Scientist: One residue stands out on this face of the target: a phenylalanine on a strand, the only aromatic side chain in a site otherwise rich in lysines and aliphatics. Which protein is it?

Colleague: A DNA-binding transcriptional regulator of the ArsR family, from *Oceanotoga teriensis*; the chain shown may be one domain of it.
Target sequence: MLIINKNILKKLKAISHEERLNILKTLIKEPTCVCELNKNSNYSQPNLSKHLKILKDADIIDYKKEGNKVIYFIIDKKIIEVLKILSI

Scientist: And the binder?

Colleague: A nanobody, numbered here straight along the chain rather than by an antibody scheme.
Starting binder sequence: QVQLVESGGGLVRPGGSLRLSCAASGSDSVIYDMGWYRQAPGKQRELVARIKITDSADYADSVKGRFTISRDNAKNAVYLQMNSLKPEDTAVYYCNARTASDRRASYWGQGTQVTVSS

Predicted starting complex, target first:
């Protein structure tokens, strides 16, 4: 029986959602402020914060404050390659 | 933090080719942009080509069709294939990188000389 790394399983679960893939599609192009993620979202605002937390808790994204803006960006290099392979 | 090492420069005759390489080390951060700039004596440093992590590339008009930029994200490396070289391509070529975690910071290599001369 293969033993699956729990960290990898958590990451796979985190990206297995349409709205979180849409967030990652934006972030792979460039670091993006939460304000812009809100404007370009196809989902309700309360769900954006939940999705960002799921991705951050899986160590796929992180954020940094830049003045009064919160800028999100991808930190997982392997997830980036997965997204490129899947043509996202 | 990010260290960039260029290689592949040299002397070549007009019409010849060179391939520049640049490897980035020393950072855990994702490198979003990598590119090449050049500076000829007495001139300002200018963009030659830039490539994003998505493989989207931009070129200066003066090199379009002759130069091709590519990157290897696993190696954090960028390459510049320079074909049909002209004397006006003579310059020091600098590798540049920007990380995702600090959009304002740029990292530069020490440069590699490219000389196109008879």
């Amino acid at each position: 029986m293969l033993i699956i790394n729990k960290n990898i399983l958590k990451k796979l679960k985190a990206i297995s959602h349409e709205e979180r893939l849409n967030i990652l599609k934006t972030l792979i192009k460039e670091p993006t402020c939460v304000c812009e993620l809100n404007k370009n979202s196809n989902y309700s605002q309360p769900n954006l914060s939940k999705h960002l937390k799921i991705l951050k808790d899986a160590d796929i994204i992180d954020y940094k404050k830049e003045g009064n803006k919160v800028i999100y960006f991808i930190i997982d290099k392997k997830i980036i390659e997965v997204l490129k392979i899947l043509s996202i | 933090q990010v260290q960039l090492v260029e290689s592949g420069g040299g002397l070549v005759r007009p019409g010849g080719s060179l391939r520049l390489s640049c490897a980035a080390s020393g950072s855990d951060s994702v490198i979003y942009d990598m590119g090449w700039y050049r500076q000829a004596p007495g001139k300002q440093r200018e963009l030659v080509a830039r490539i994003k992590i998505t493989d989207s590339a931009d070129y200066a008009d003066s090199v379009k069709g002759r130069f091709t930029i590519s990157r290897d994200n696993a190696k954090n490396a960028v390459y510049l294939q320079m074909n049909s070289l002209k004397p006006e391509d003579t310059a020091v070529y600098y590798c540049n990188a920007r990380t995702a975690s600090d959009r304002r910071a740029s990292y530069w290599g020490q440069g590699t000389q490219v000389t196109v001369s008879s």

Scientist: So that phenylalanine is target F73. How far can the outcomes be trusted?

Colleague: Every structure and every binding effect here is calculated; nothing has been measured.

Scientist: Start in CDR1, where binder V30 packs on target I75 and I80. If V to F at position 30 were made, would you call the result a stronger or weaker binder?

Colleague: Weaker, by prediction, so the parent sequence stays. Valine is a small greasy contact for those two isoleucines. The model can't settle F30 in place, perhaps because the ring is too bulky for the space valine fills.

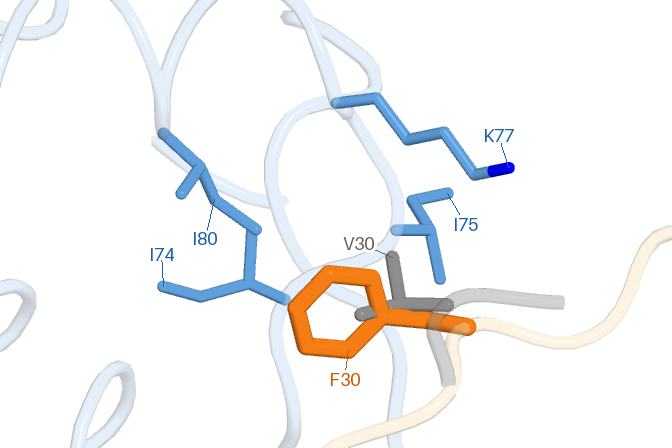
V to F at position 30, with target I74, I75, K77 and I80; the old side chain is gray, the new one orange and the target blue. Here and below, any dashes link polar atoms that lie close in one sampled model; the text goes by what most predictions agree on, which may be fewer bonds.

Scientist: Nearby, binder Y32 hydrogen-bonds through its side chain to the backbone of target L27 and packs on K29, E30 and P31. Verdict on Y to R at position 32?

Colleague: Detrimental, the predictions say, and the parent sequence is kept. R32 has no reliable modelled position. Arginine lacks the aromatic ring and brings positive charge close to target K29, which probably hurts.

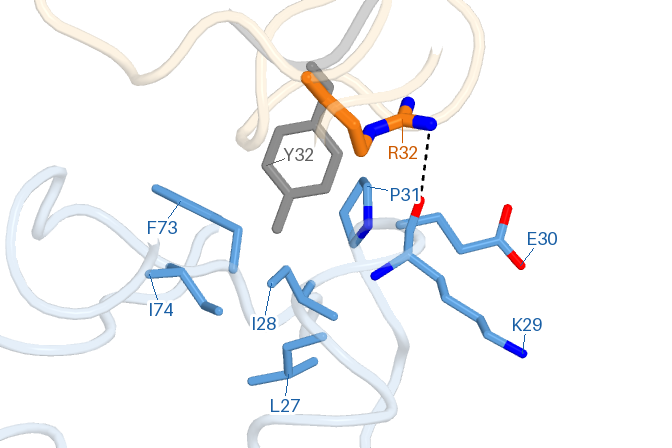
Y to R at position 32, with target L27, I28, K29, E30, P31, F73 and I74.

Scientist: On to CDR2, where binder T54 packs on target I28. Does T to V at position 54 retain, exceed or fall short of the parent sequence's binding?

Colleague: It retains it, as modelled, and isn't carried forward. V54 still covers I28 and adds K29, but two neighbouring contacts with target K84 disappear: the backbone hydrogen bond from I53 and the salt bridge from D55. Those changes may roughly offset each other.

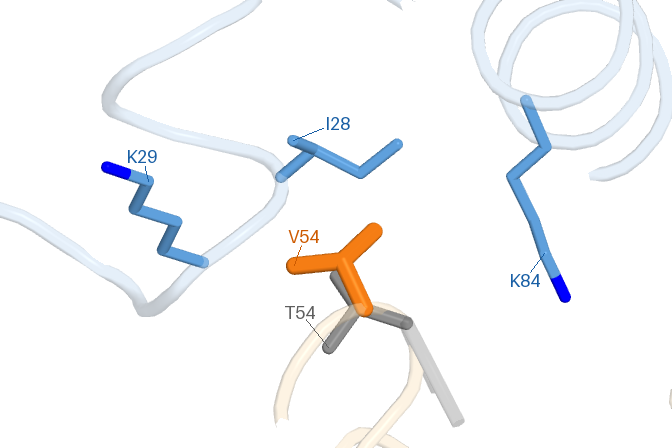
T to V at position 54, with target I28, K29 and K84.

Scientist: D55, also in CDR2, makes that salt bridge with target K84. Is the D to Y variant at position 55 a stronger or weaker binder than the parent sequence?

Colleague: Weaker, according to the model, so D55 remains. Tyrosine has no negative charge to pair with the lysine, the likeliest reason for the loss, and Y55 isn't placed with any confidence.

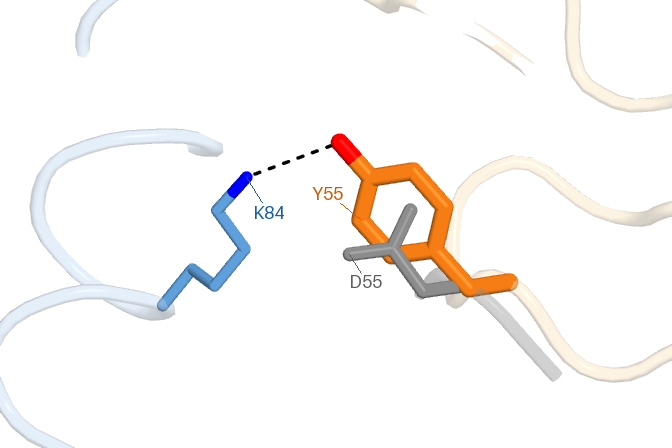
D to Y at position 55, with target K84.

Scientist: The next design has three mutations: D to I at position 33 in CDR1, plus R to W at position 103 and S to G at position 106, both in CDR3. R103 packs on target P31, E66 and I71 and forms a salt bridge with E66; the other two have no steady contact. Stronger or weaker?

Colleague: Stronger, by prediction, and this triple mutant becomes the parent sequence. W103 gives up E66 and I71 and packs on E30 and P31 instead. Elsewhere, Y32 now reaches F73, A100 reaches P31, and the D28 backbone bonds to K77, while S101 leaves F73. The broad tryptophan may suit the proline, but no variant separates the three mutations, so none can take the credit.

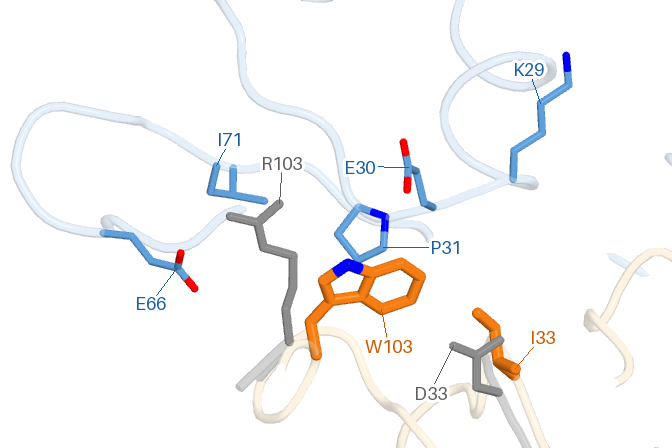
R to W at position 103 and D to I at position 33, with target K29, E30, P31, E66 and I71.

Scientist: In this parent sequence, Y32's side chain bonds to the backbone of target L27 and I74 and packs on I28, K29, E30, P31 and F73. Verdict on Y to R at position 32 here?

Colleague: Detrimental, with a large predicted drop; Y32 stays. The arginine again finds no dependable position. Tyrosine has more contacts to lose than it did in the starting design, which may be why the penalty is now severe.

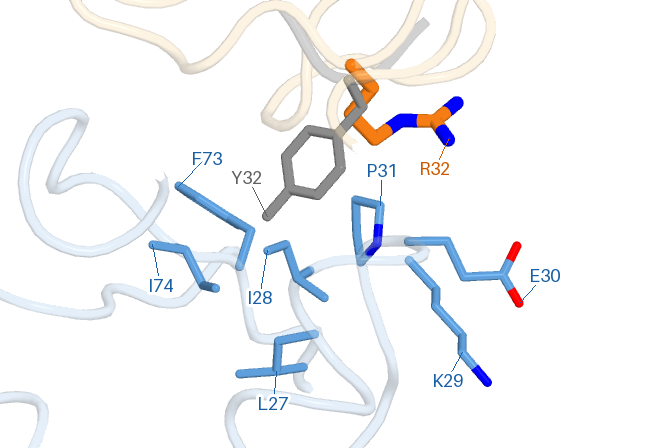
Y to R at position 32 in the newer parent sequence, with target L27, I28, K29, E30, P31, F73 and I74.

Scientist: In CDR3, S101 has a backbone hydrogen bond to target K64. Does S to D at position 101 retain, exceed or fall short of the parent sequence's binding?

Colleague: It retains it, as computed, and the parent sequence is unchanged. An acid facing a lysine looks attractive on paper, yet D101 only grazes K64 and no salt bridge appears. That could be why the added charge brings no gain.

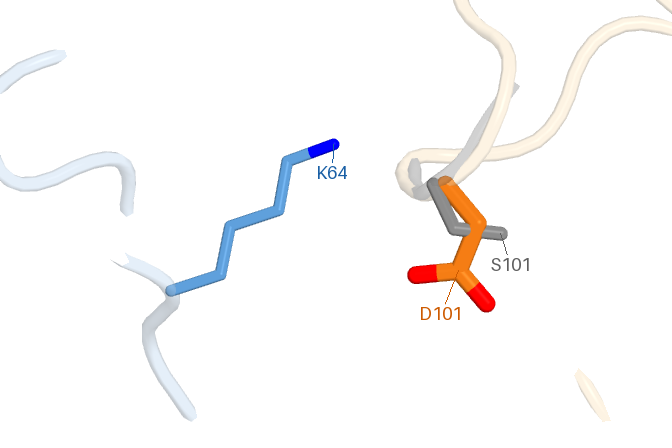
S to D at position 101, with target K64.

Scientist: Another triple: V to L at position 30, I to Y at position 53 and W to L at position 103. V30 sits on target I75 and I80, I53 packs on I80 and bonds through its backbone to K84, and W103 covers E30 and P31. Is this variant stronger or weaker than the parent sequence?

Colleague: Far weaker, the model suggests, so all three are dropped. None of the new side chains has a trustworthy position. Three contact residues change at once, in three different loops, so the damage can't be assigned to any one of them.

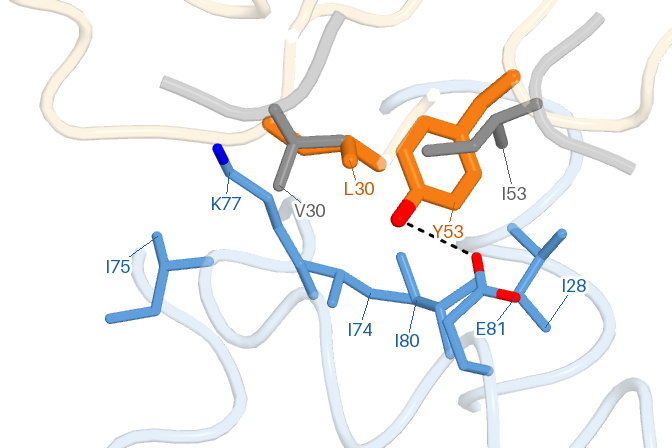
V to L at position 30 and I to Y at position 53, with target I28, I74, I75, K77, I80 and E81.

Scientist: Binder A100, in CDR3, packs on target P31 and F73, and its backbone bonds to K64. If A to L at position 100 were made, stronger or weaker?

Colleague: Much weaker, by prediction; alanine stays. L100 can't be placed confidently. Leucine is greasy enough for P31 and F73, so its extra bulk is the more likely problem.

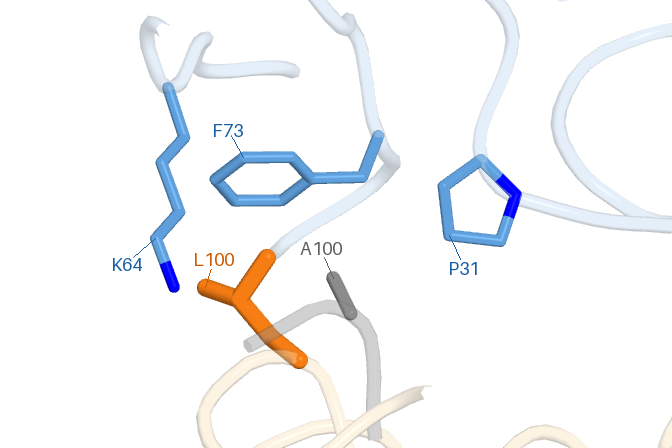
A to L at position 100, with target P31, K64 and F73.

Scientist: Back to I53 in CDR2, with its packing on target I80 and backbone bond to K84. Verdict on I to H at position 53?

Colleague: Detrimental, and heavily so in the predictions, so I53 is kept. The modelled position of H53 is uncertain. Histidine is more polar than isoleucine, probably a poor trade against an aliphatic partner like I80.

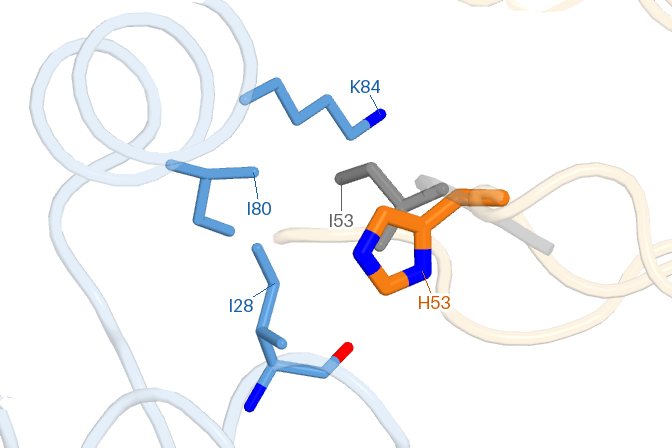
I to H at position 53, with target I28, I80 and K84.

Scientist: Next come D to S at position 28, I to E at position 53 and T to V at position 54. D28 bonds through its backbone to target K77, I53 contacts I80 and K84, and T54 packs on I28. Does the variant retain, exceed or fall short of the parent sequence's binding?

Colleague: It falls far short, as modelled, and nothing is carried forward. All three new residues lack a confident position. Putting a charged glutamate where isoleucine met I80 is a plausible contributor, but the design doesn't isolate it.

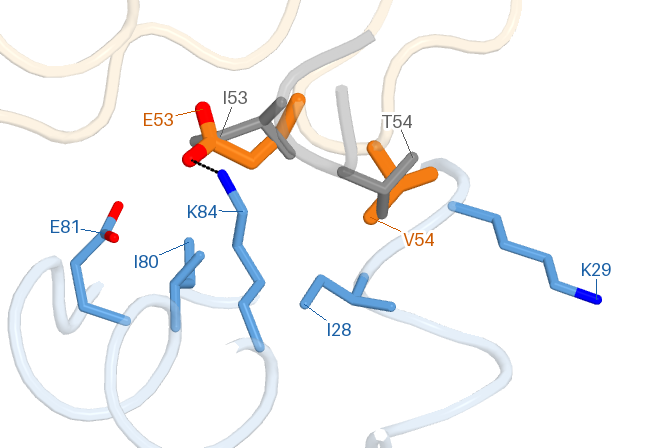
I to E at position 53 and T to V at position 54, with target I28, K29, I80, E81 and K84.

Scientist: Position 100 again, still alanine, this time A to W. Is that variant a stronger or weaker binder than the parent sequence?

Colleague: Weaker, according to the predictions, and alanine remains. W100 does hold F73 and packs on K64, but it loses P31 and the backbone bond to K64. The large side chain may push the loop out of its better position.

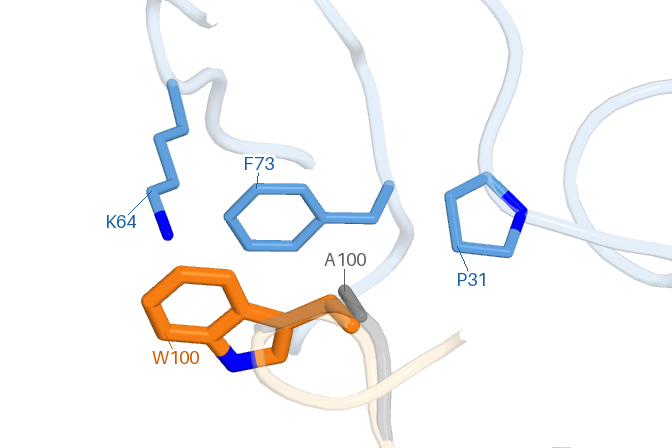
A to W at position 100, with target P31, K64 and F73.

Scientist: D55 still has its salt bridge with target K84. If D to S at position 55 were made, stronger or weaker?

Colleague: Weaker, by prediction, so the aspartate stays. S55 keeps a hydrogen bond to K84 but has no charge to offer, which probably makes it a poorer partner. The A100 backbone bond to K64 also goes.

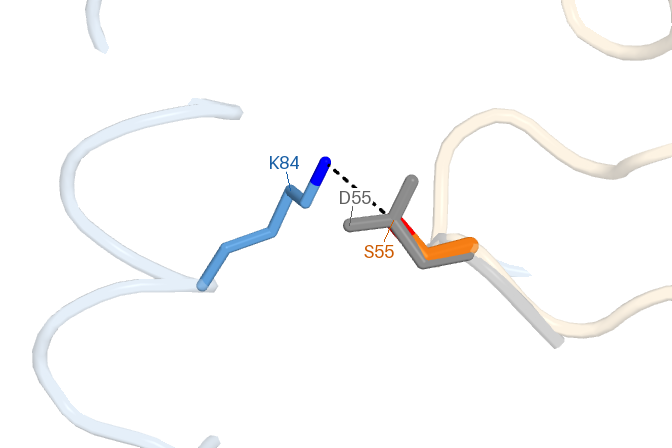
D to S at position 55, with target K84.

Scientist: A100 packs on target P31 and F73 and bonds through its backbone to K64. Verdict on A to P at position 100?

Colleague: Beneficial, the model indicates, and P100 enters the parent sequence. The listed contacts are identical before and after, so they don't explain the gain. Proline's rigidity might help hold the loop in shape, but that is only an inference.

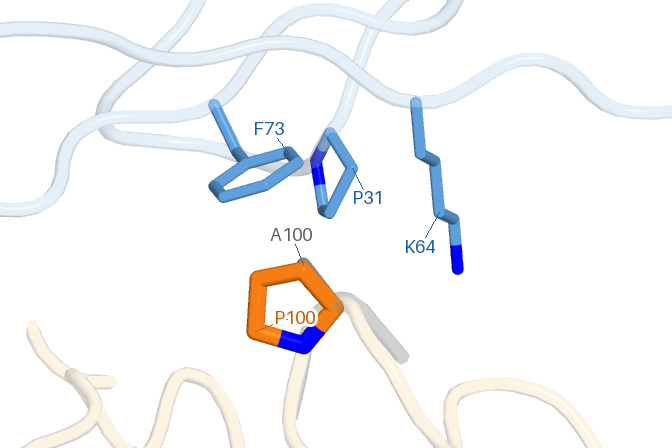
A to P at position 100, with target P31, K64 and F73.

Scientist: Now S to R at position 27, Y to N at position 32 and P to I at position 100. S27 has no steady contact; Y32 has its broad set around target F73, and P100 touches P31, F73 and K64. Does this variant retain, exceed or fall short of the parent sequence's binding?

Colleague: It falls far short, as computed, and the parent sequence stands. No new side chain is confidently placed. Asparagine lacks tyrosine's ring, a likely part of the loss, though the three mutations can't be separated.

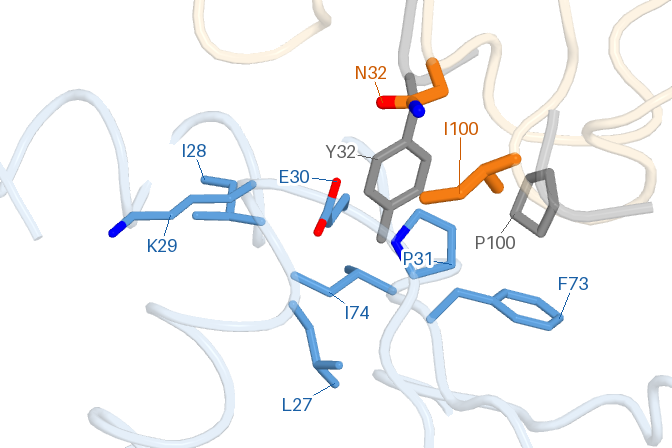
Y to N at position 32 and P to I at position 100, with target L27, I28, K29, E30, P31, F73 and I74.

Scientist: With P100 in place, S101 makes only slight contact with target K64. Is the S to M variant at position 101 stronger or weaker than the parent sequence?

Colleague: Stronger, by prediction, and M101 is carried forward. It now packs on K64. Methionine's longer, greasy chain can probably cover the aliphatic part of the lysine, which serine is too short to do.

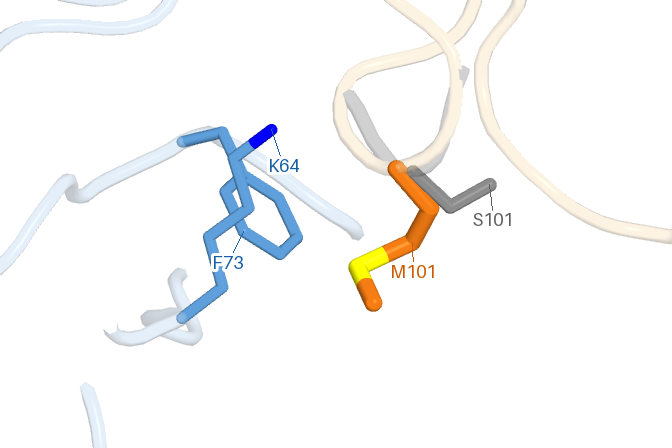
S to M at position 101, with target K64 and F73.

Scientist: V30 still packs on target I75 and I80. If V to E at position 30 were made, stronger or weaker?

Colleague: Far weaker, the predictions say; valine stays. E30 packs on K77 and I80 but leaves I75, and Y32 loses F73. Burying a charge against isoleucines is probably costly, and no salt bridge with K77 appears to repay it.

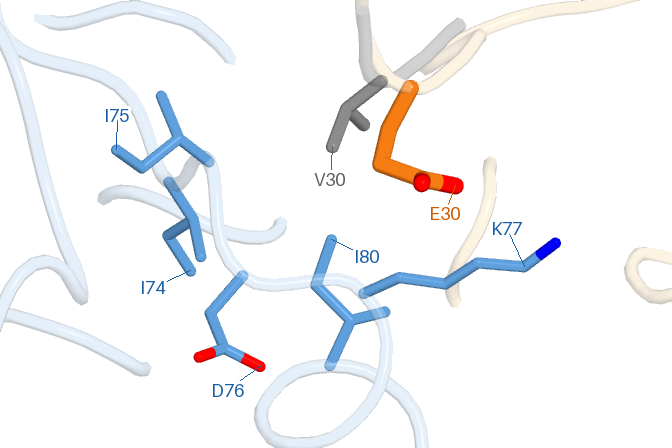
V to E at position 30, with target I74, I75, D76, K77 and I80.

Scientist: One more triple: V to I at position 30, Y to F at position 32 and M to S at position 101. V30 meets target I75 and I80, Y32 has its full set, and M101 covers K64. Verdict?

Colleague: Detrimental, by a large predicted margin, so the parent sequence stands. I30 keeps V30's contacts and adds K77. F32 keeps I28, E30 and P31 but loses K29, F73 and both bonds to the backbone of L27 and I74, since phenylalanine has no hydroxyl. S101 swaps packing on K64 for a backbone bond. The lost hydroxyl may matter, but the blame stays shared.

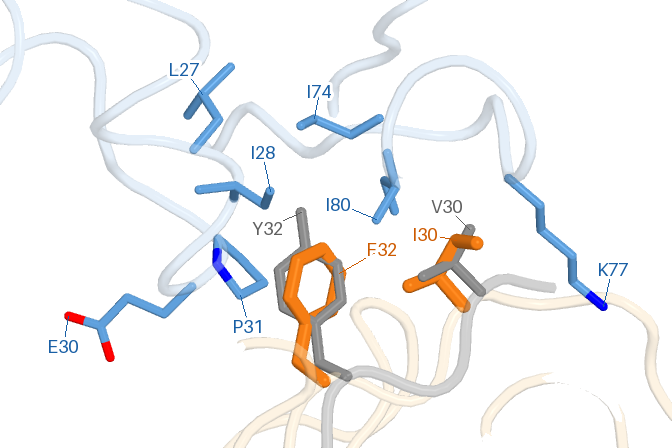
Y to F at position 32 and V to I at position 30, with target L27, I28, E30, P31, I74, K77 and I80.

Scientist: Which design is best overall, then?

Colleague: The parent sequence with I33, P100, M101, W103 and G106, predicted to bind far better than the starting design.
Best binder sequence: QVQLVESGGGLVRPGGSLRLSCAASGSDSVIYIMGWYRQAPGKQRELVARIKITDSADYADSVKGRFTISRDNAKNAVYLQMNSLKPEDTAVYYCNARTPMDWRAGYWGQGTQVTVSS

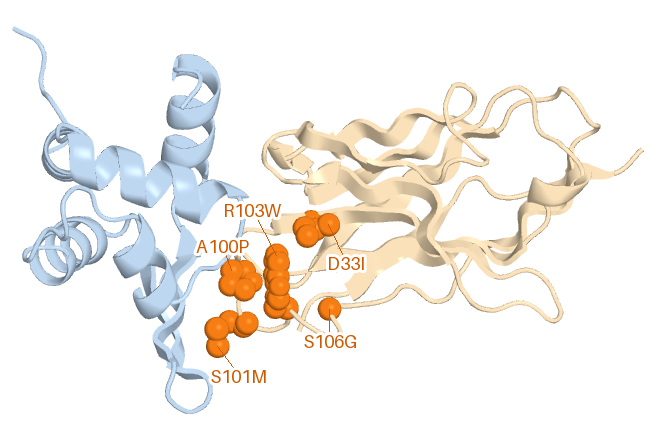
The whole final complex, target pale blue and binder pale orange, with the side chains that differ from the start as orange spheres.

Scientist: What does this target want from a binder?

Colleague: The predictions favor a tyrosine at position 32, whose ring and hydroxyl serve F73, P31 and the backbone of L27 and I74; arginine fails there twice. Position 30 wants a small aliphatic: phenylalanine and glutamate each lose alone, while leucine and isoleucine were seen only in mixed designs. Position 53 wants to stay isoleucine against I80, and histidine is clearly poor. Position 55 needs a negative charge for K84, since neither serine nor tyrosine replaces it. Position 54 tolerates threonine or valine.

Scientist: And CDR3?

Colleague: Position 100 wants something compact, with proline favored over alanine and bulky leucine or tryptophan avoided. Position 101 gains from a long, greasy methionine over K64, while aspartate adds nothing. W103 belongs to a winning trio, so its own share is unproven. Overall, keep the aliphatic patch greasy, pair charge only where a lysine truly answers it, and avoid bulk where the fit is tight.